Side-chain preferences of a minibinder against an ABM domain-containing protein

The target is an ABM domain-containing protein from Actinomycetes, modeled with the sequence: MFGLFVRFTCKDDAAAAAFDDLVARTGELIRANEPGTVVYAVHRVDGRPLERVFYELYRDKEAFEEHESKAYVRAFLSQRDQYLSAVEVDRLDFVSGKGVDVEH

The starting design is a 94-residue minibinder: HLSPAERANLELVEKMFLGLIRGLLEPIRAFKSGKLTAAELLGIFEDDVKEIAPKITKQQQAQLVAAMKSTLESGKLDEYVREGIEYDRKRPPH

Co-folded model of the target and the binder:
């Protein structure tokens, strides 16, 4: 499995609200259309009201490429930058976990 | 002579266009090999625009479709594929 840890920093409170709306709408389409996206979890960060942390887990690199090819993902990528002052990404190699077991 | 709002809209439409093109590499390969017509490729692009329609204005939808029609007529598809890939490479992945 292939993972991402992504930290977004929004410009201000209004931008954070708009970003959250965009993310929620995109997340509905991910949930409906992406069986290869094992986890797509969005978090607020306690004490940091402009930060959002995403944990993303894909079955393999092909599932990640499928995710990135979706029109609604391309639209998210194009629309998000107006709300953000920073994006930080760590690429993750999956080792072990609970609730994300692919043996099923 | 464009207002700041109009300029911001055109910049966003351009980014969305390049992003949608980047997401169509497989259909574009089929088009270039003769497995799809230009009309069929345009139809796939229009379906993608319809999928994102709740998130964008009717004007933006029209601008995206017009840009694709112009791209197919002008023969600039390969250029915009390269630009879409390069734009994507410069951004952090996710």

All structures and effects on binding described here are computational estimates, and none has been tested by experiment.

The first mutant, R22W, is predicted to bind worse than the starting design, which remains the incumbent. In the binder's first helix, R22 rests against target R74. The tryptophan mutant cannot be placed reliably on the target, so a poor fit for the bulky ring is only a conjecture.

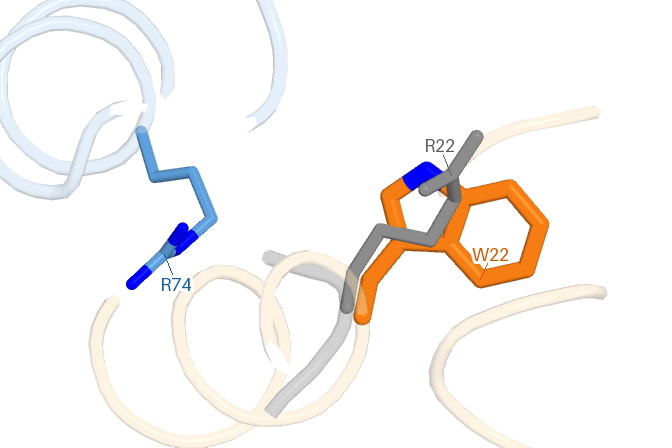
R22W beside target R74, with the old side chain in gray, the new one in orange and the target in blue. These views use one predicted model apiece and draw its polar contacts as dashes; a bond that most other predictions lack is treated as absent in the text.

D88W, in the fourth helix, is predicted to be deleterious and is dropped. The aspartate forms a salt bridge with target R74, despite lying near the like charge of target E68. Tryptophan cannot supply that ion pair, a plausible cost, although the mutant's position is too uncertain to show its contacts.

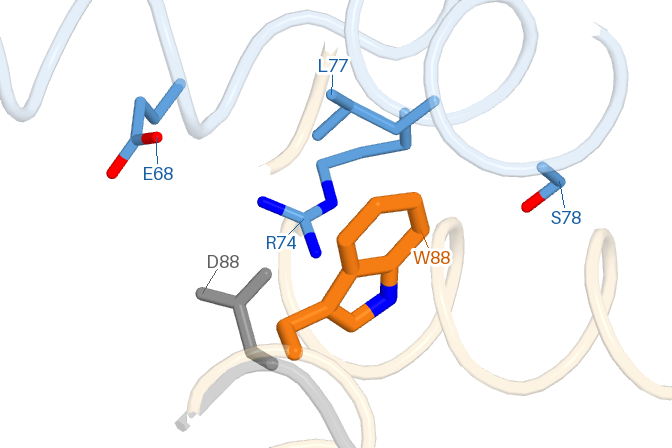
D88W laid onto the earlier design's pose, with target E68, R74, L77 and S78.

K15N, in the first helix, is predicted to be neutral, and the incumbent stands. A backbone hydrogen bond with target S78 fades to a marginal contact, while binder P93 gains contact with target V89. These small changes may offset each other.

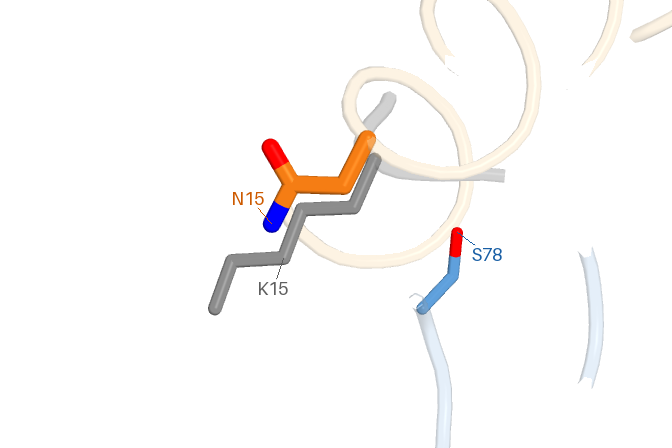
K15N with target S78.

The mutant combining M16L, D48S and R91V is inferior by the score and is set aside. In the incumbent, M16 of the first helix touches target S78, and D48 of the second touches target A71. R91, in the C-terminal tail, lies against target L77 near the positive charges of target R74 and R80. The mutant yields no dependable arrangement of the complex, and no single edit can be blamed.

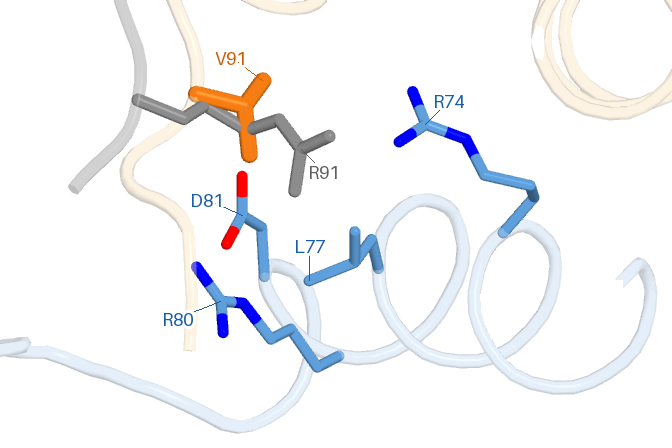
R91V with target R74, L77, R80 and D81.

E51Q, in the second helix, is predicted to be harmless but offers no advantage and is not retained. Glutamine leans on target Y72 as glutamate does, suggesting that this contact needs no negative charge. In the binder's tail, H94 gains contact with target E68 and P92 loses contact with target V89.

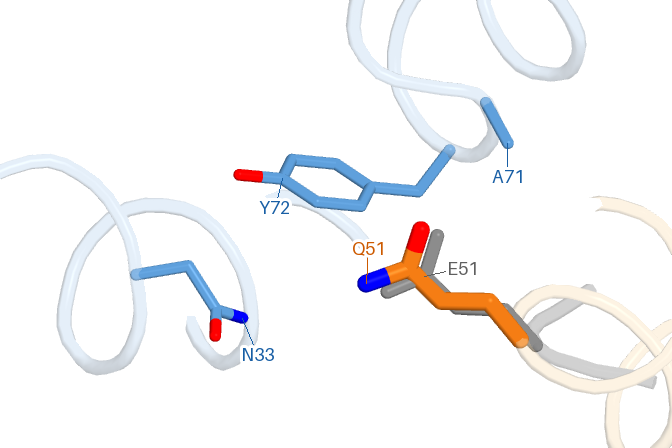
E51Q with target N33, A71 and Y72.

H94S, at the binder's C-terminus, is predicted to be beneficial, and this mutant becomes the incumbent. Histidine lies against target F76, L77 and R80 and hydrogen-bonds to R80. Serine keeps that bond, touches target V6 and adds backbone hydrogen bonds with target Y40 and H67. A small side chain may let the end of the chain settle close to these polar partners. Elsewhere, binder M16 reaches target Q79 and binder K55 bonds to the backbone of target Y72, though P92 loses target V89.

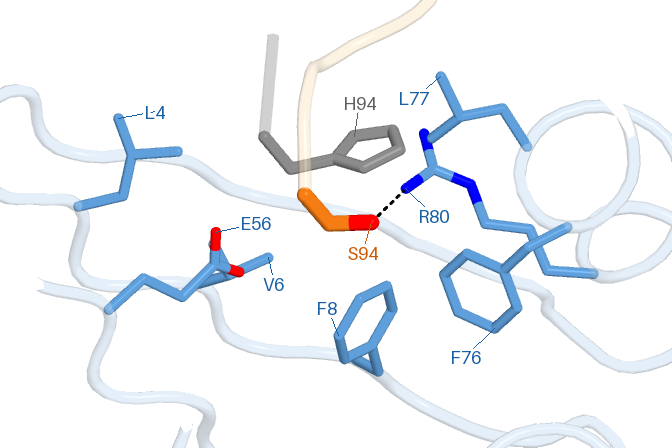
H94S with target L4, V6, F8, E56, F76, L77 and R80.

With K55I, in the loop after the second helix, the design is predicted to bind far better, and the edit is carried forward. Lysine hydrogen-bonds to target T26 and the backbone of target Y72. Isoleucine gives up those bonds and nestles against target R25, Y72 and A75, keeping a backbone hydrogen bond with Q79 and adding one with R25. This largely nonpolar patch probably suits a branched hydrocarbon better than a charge that must shed water to enter. Binder P54 also gains contact with target L29, and binder R91 bonds to the backbone of target R74.

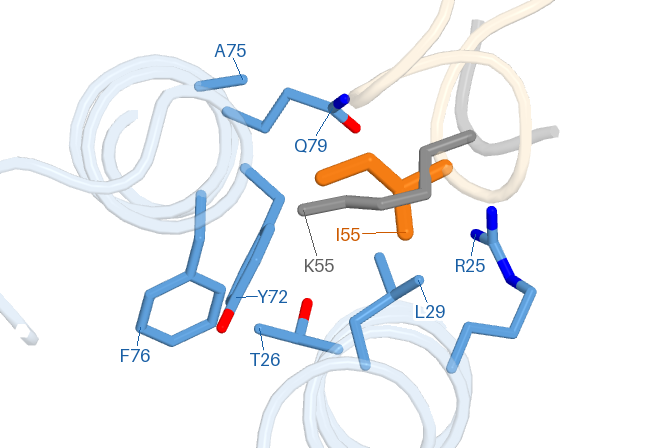
K55I with target R25, T26, L29, Y72, A75, F76 and Q79.

Together, M16T, D48S and E51I are predicted to be helpful, and all three enter the incumbent. Where methionine lies across target S78 and Q79, threonine touches target A75 and hydrogen-bonds to Q79, as befits a side chain with both a methyl and a hydroxyl group. Binder S48 and I51 only graze the surface around target A71. In the binder's loop, I55 reaches target F76 but loses its backbone bond with target Q79, which I56 now touches. The new contacts of T16 are suggestive, but the gain belongs to the set.

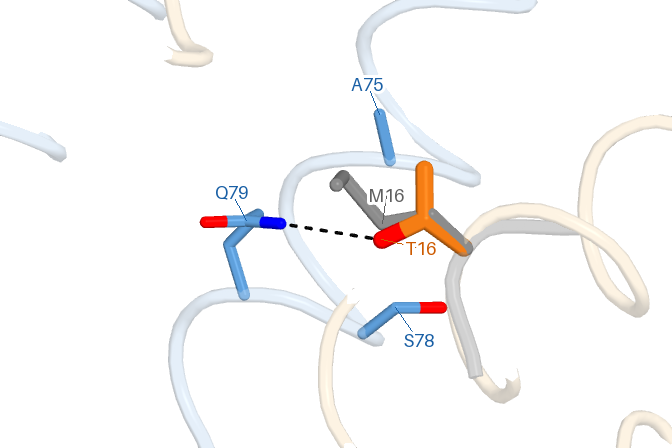
M16T with target A75, S78 and Q79.

The mutant carrying R22A and I56T is superior by the score and takes over as incumbent. Alanine removes a positive charge from the vicinity of target R74, which it scarcely contacts, while threonine meets target Q79 as isoleucine does. Binder I51 now settles against target A71 and Y72, and I55 extends to target L22. Relief of repulsion and closer packing may both contribute, but the edits are not tested separately.

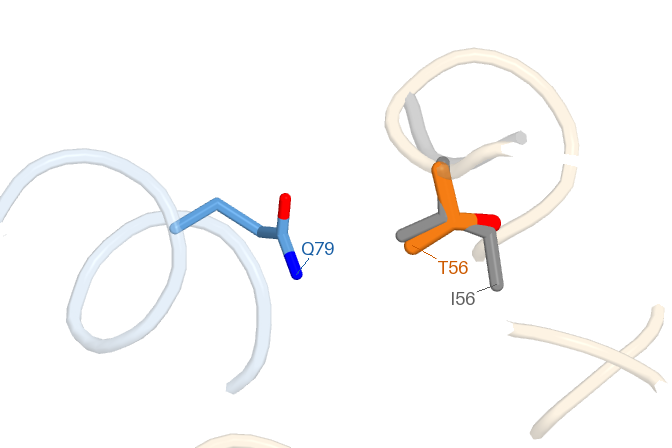
I56T with target Q79.

Pairing A22F with D88E is predicted to be strongly deleterious, and neither edit is kept. Phenylalanine makes fuller contact with target R74 than alanine does. The longer acid at position 88, however, loses the salt bridge to that arginine and sits near the negative charge of target E68, and binder T56 loses target Q79. The reach of the carboxylate may matter as much as its charge, although the aromatic ring could share the blame.

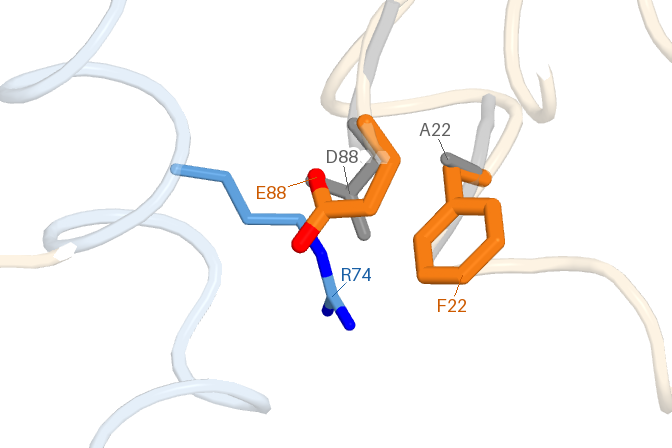
D88E and A22F with target R74.

S94M is predicted to be harmful, so serine stays. Methionine makes contact with target Y40, V73, F76 and L77 and retains the backbone hydrogen bond with target H67. The bond with Y40 disappears, as does the contact between binder T56 and target Q79. As with histidine, a larger side chain seems to gain packing at the expense of backbone placement.

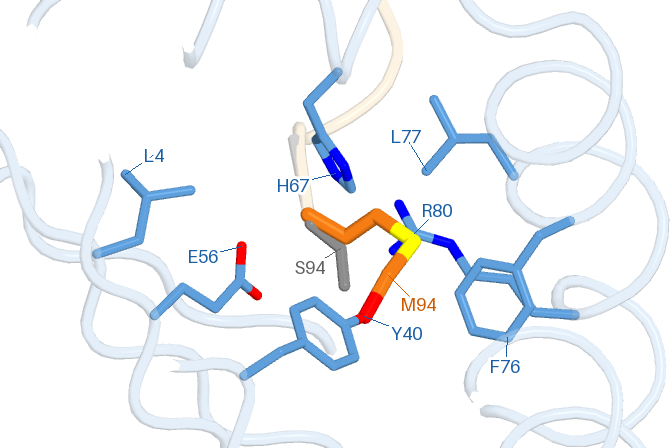
S94M with target L4, Y40, E56, H67, F76, L77 and R80.

K15N, made this time in the current incumbent, is again predicted to be neutral and is not adopted. Here lysine has a salt bridge with target D81 as well as a backbone hydrogen bond with target S78. Asparagine keeps only the latter, and binder P54 loses a backbone bond with target R25. The salt bridge appears to contribute little, perhaps because water competes for both charges.

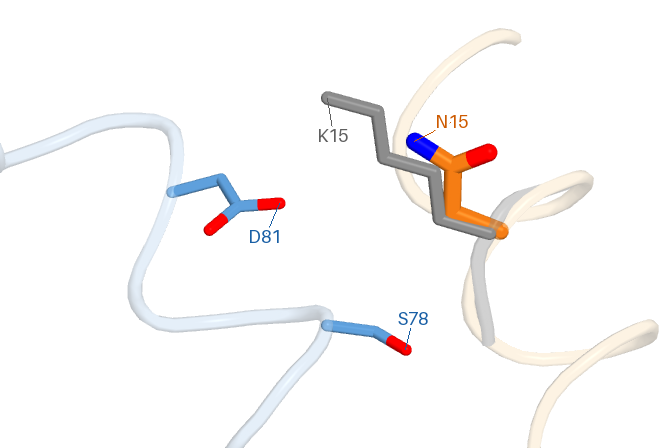
K15N with target S78 and D81.

When K15N is combined with P92Y, the mutant is predicted to bind far worse and is discarded. The tail proline touches target V87 and makes a backbone hydrogen bond with target R80, whereas tyrosine lies against target E68 and L77. N15 only brushes target S78, and binder Y87 and R91 lose their hydrogen bonds to that serine. New bonds from binder T16 and G19 evidently do not compensate. Since K15N alone is neutral, P92Y is the likelier cause, possibly because the rigid proline holds the tail in register.

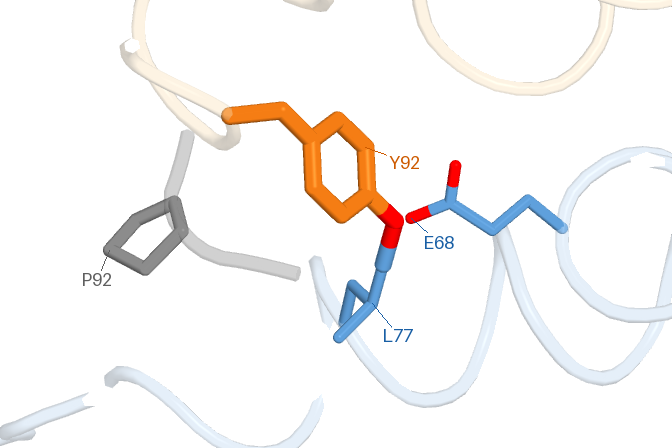
P92Y with target E68 and L77, the old binder laid onto the new pose.

I52V with Y87R is far inferior by the score, leaving the incumbent unchanged. In the second helix, valine keeps the contacts of isoleucine with target A71, Y72 and A75. In the fourth, arginine loses the tyrosine's hydrogen bond to target S78 and finds no stable partner. Among other shifts, binder R91 loses its bond to the backbone of target R74. The contacts point toward position 87, but looser packing by the smaller valine cannot be excluded.

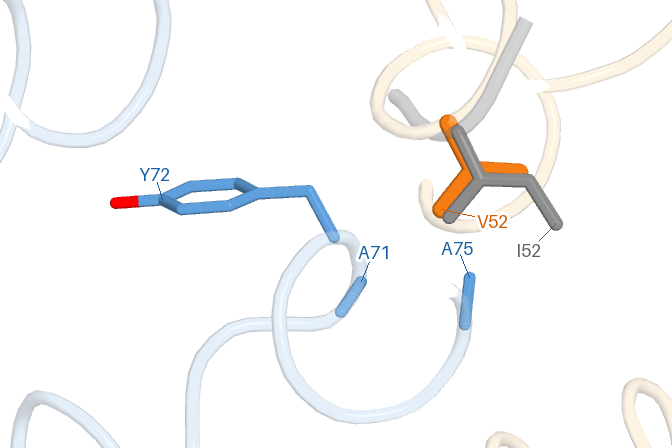
I52V with target A71, Y72 and A75.

The combination of L12D, G23S and R91Q is predicted to be very harmful and is rejected. In the first helix, position 12 trades packing against target Q79 for a hydrogen bond to target Q82, and S23 meets target R74 more closely than glycine does. Q91 still touches target L77 but lacks the arginine's hydrogen bonds to target S78 and the R74 backbone. Binder T16 also loses target A75, and I51 loses target A71 and Y72. Such scattered losses suggest a general loosening that cannot be assigned to one edit.

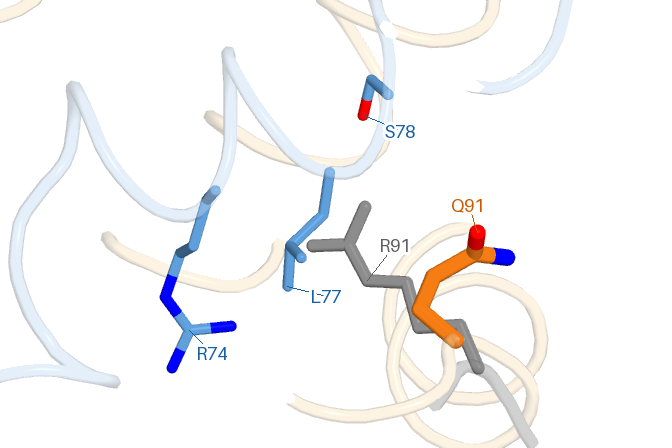
R91Q with target R74, L77 and S78.

I51E, which restores the starting residue, is predicted to be neutral, and the incumbent keeps isoleucine. Glutamate retains the contact with target A71 and loses that with target Y72. Taken with E51Q, this suggests a position that tolerates charged, polar and nonpolar side chains.

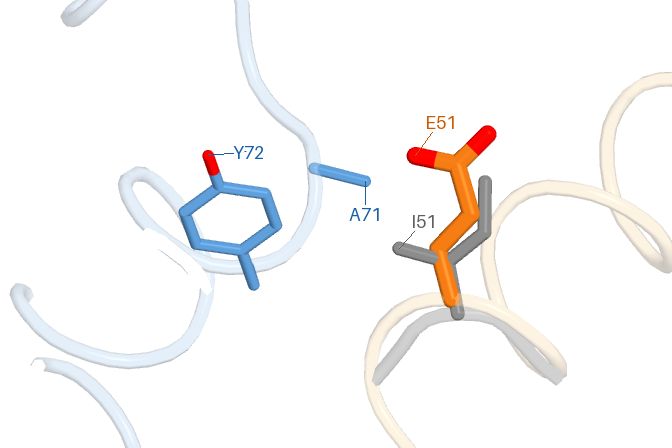
I51E with target A71 and Y72.

The best design of the series carries M16T, R22A, D48S, E51I, K55I, I56T and H94S. Its interface is modeled with confidence, and it is predicted to bind far better than the starting design.

Its sequence is: HLSPAERANLELVEKTFLGLIAGLLEPIRAFKSGKLTAAELLGIFEDSVKIIAPITTKQQQAQLVAAMKSTLESGKLDEYVREGIEYDRKRPPS

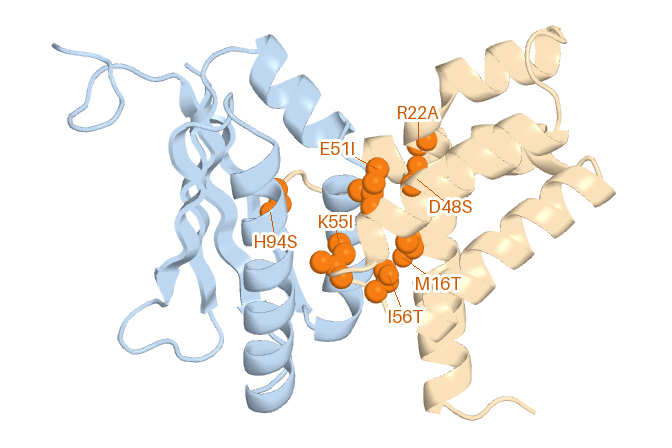
The final complex, with the target in pale blue, the binder in pale orange and side chains that differ from the start as orange spheres.

The predictions favor, most clearly, a branched nonpolar side chain at binder position 55, set against target L22, R25, Y72, A75 and F76, with binder L20, I52 and P54 covering the adjoining surface. They also favor a small residue at position 94 that permits backbone hydrogen bonds with target Y40 and H67. On evidence mostly from combined edits, the preferred binder has threonines at 16 and 56 beside target Q79, a small uncharged residue at 22, an aspartate at 88 paired with target R74, Y87 and R91 bonded to target S78, and a proline at 92. Positions 15 and 51 tolerate the alternatives tried. The models argue against a lysine at 55, large side chains at 94, aromatic rings at 22 or 92, and edits that disrupt the polar network around target R74 and S78.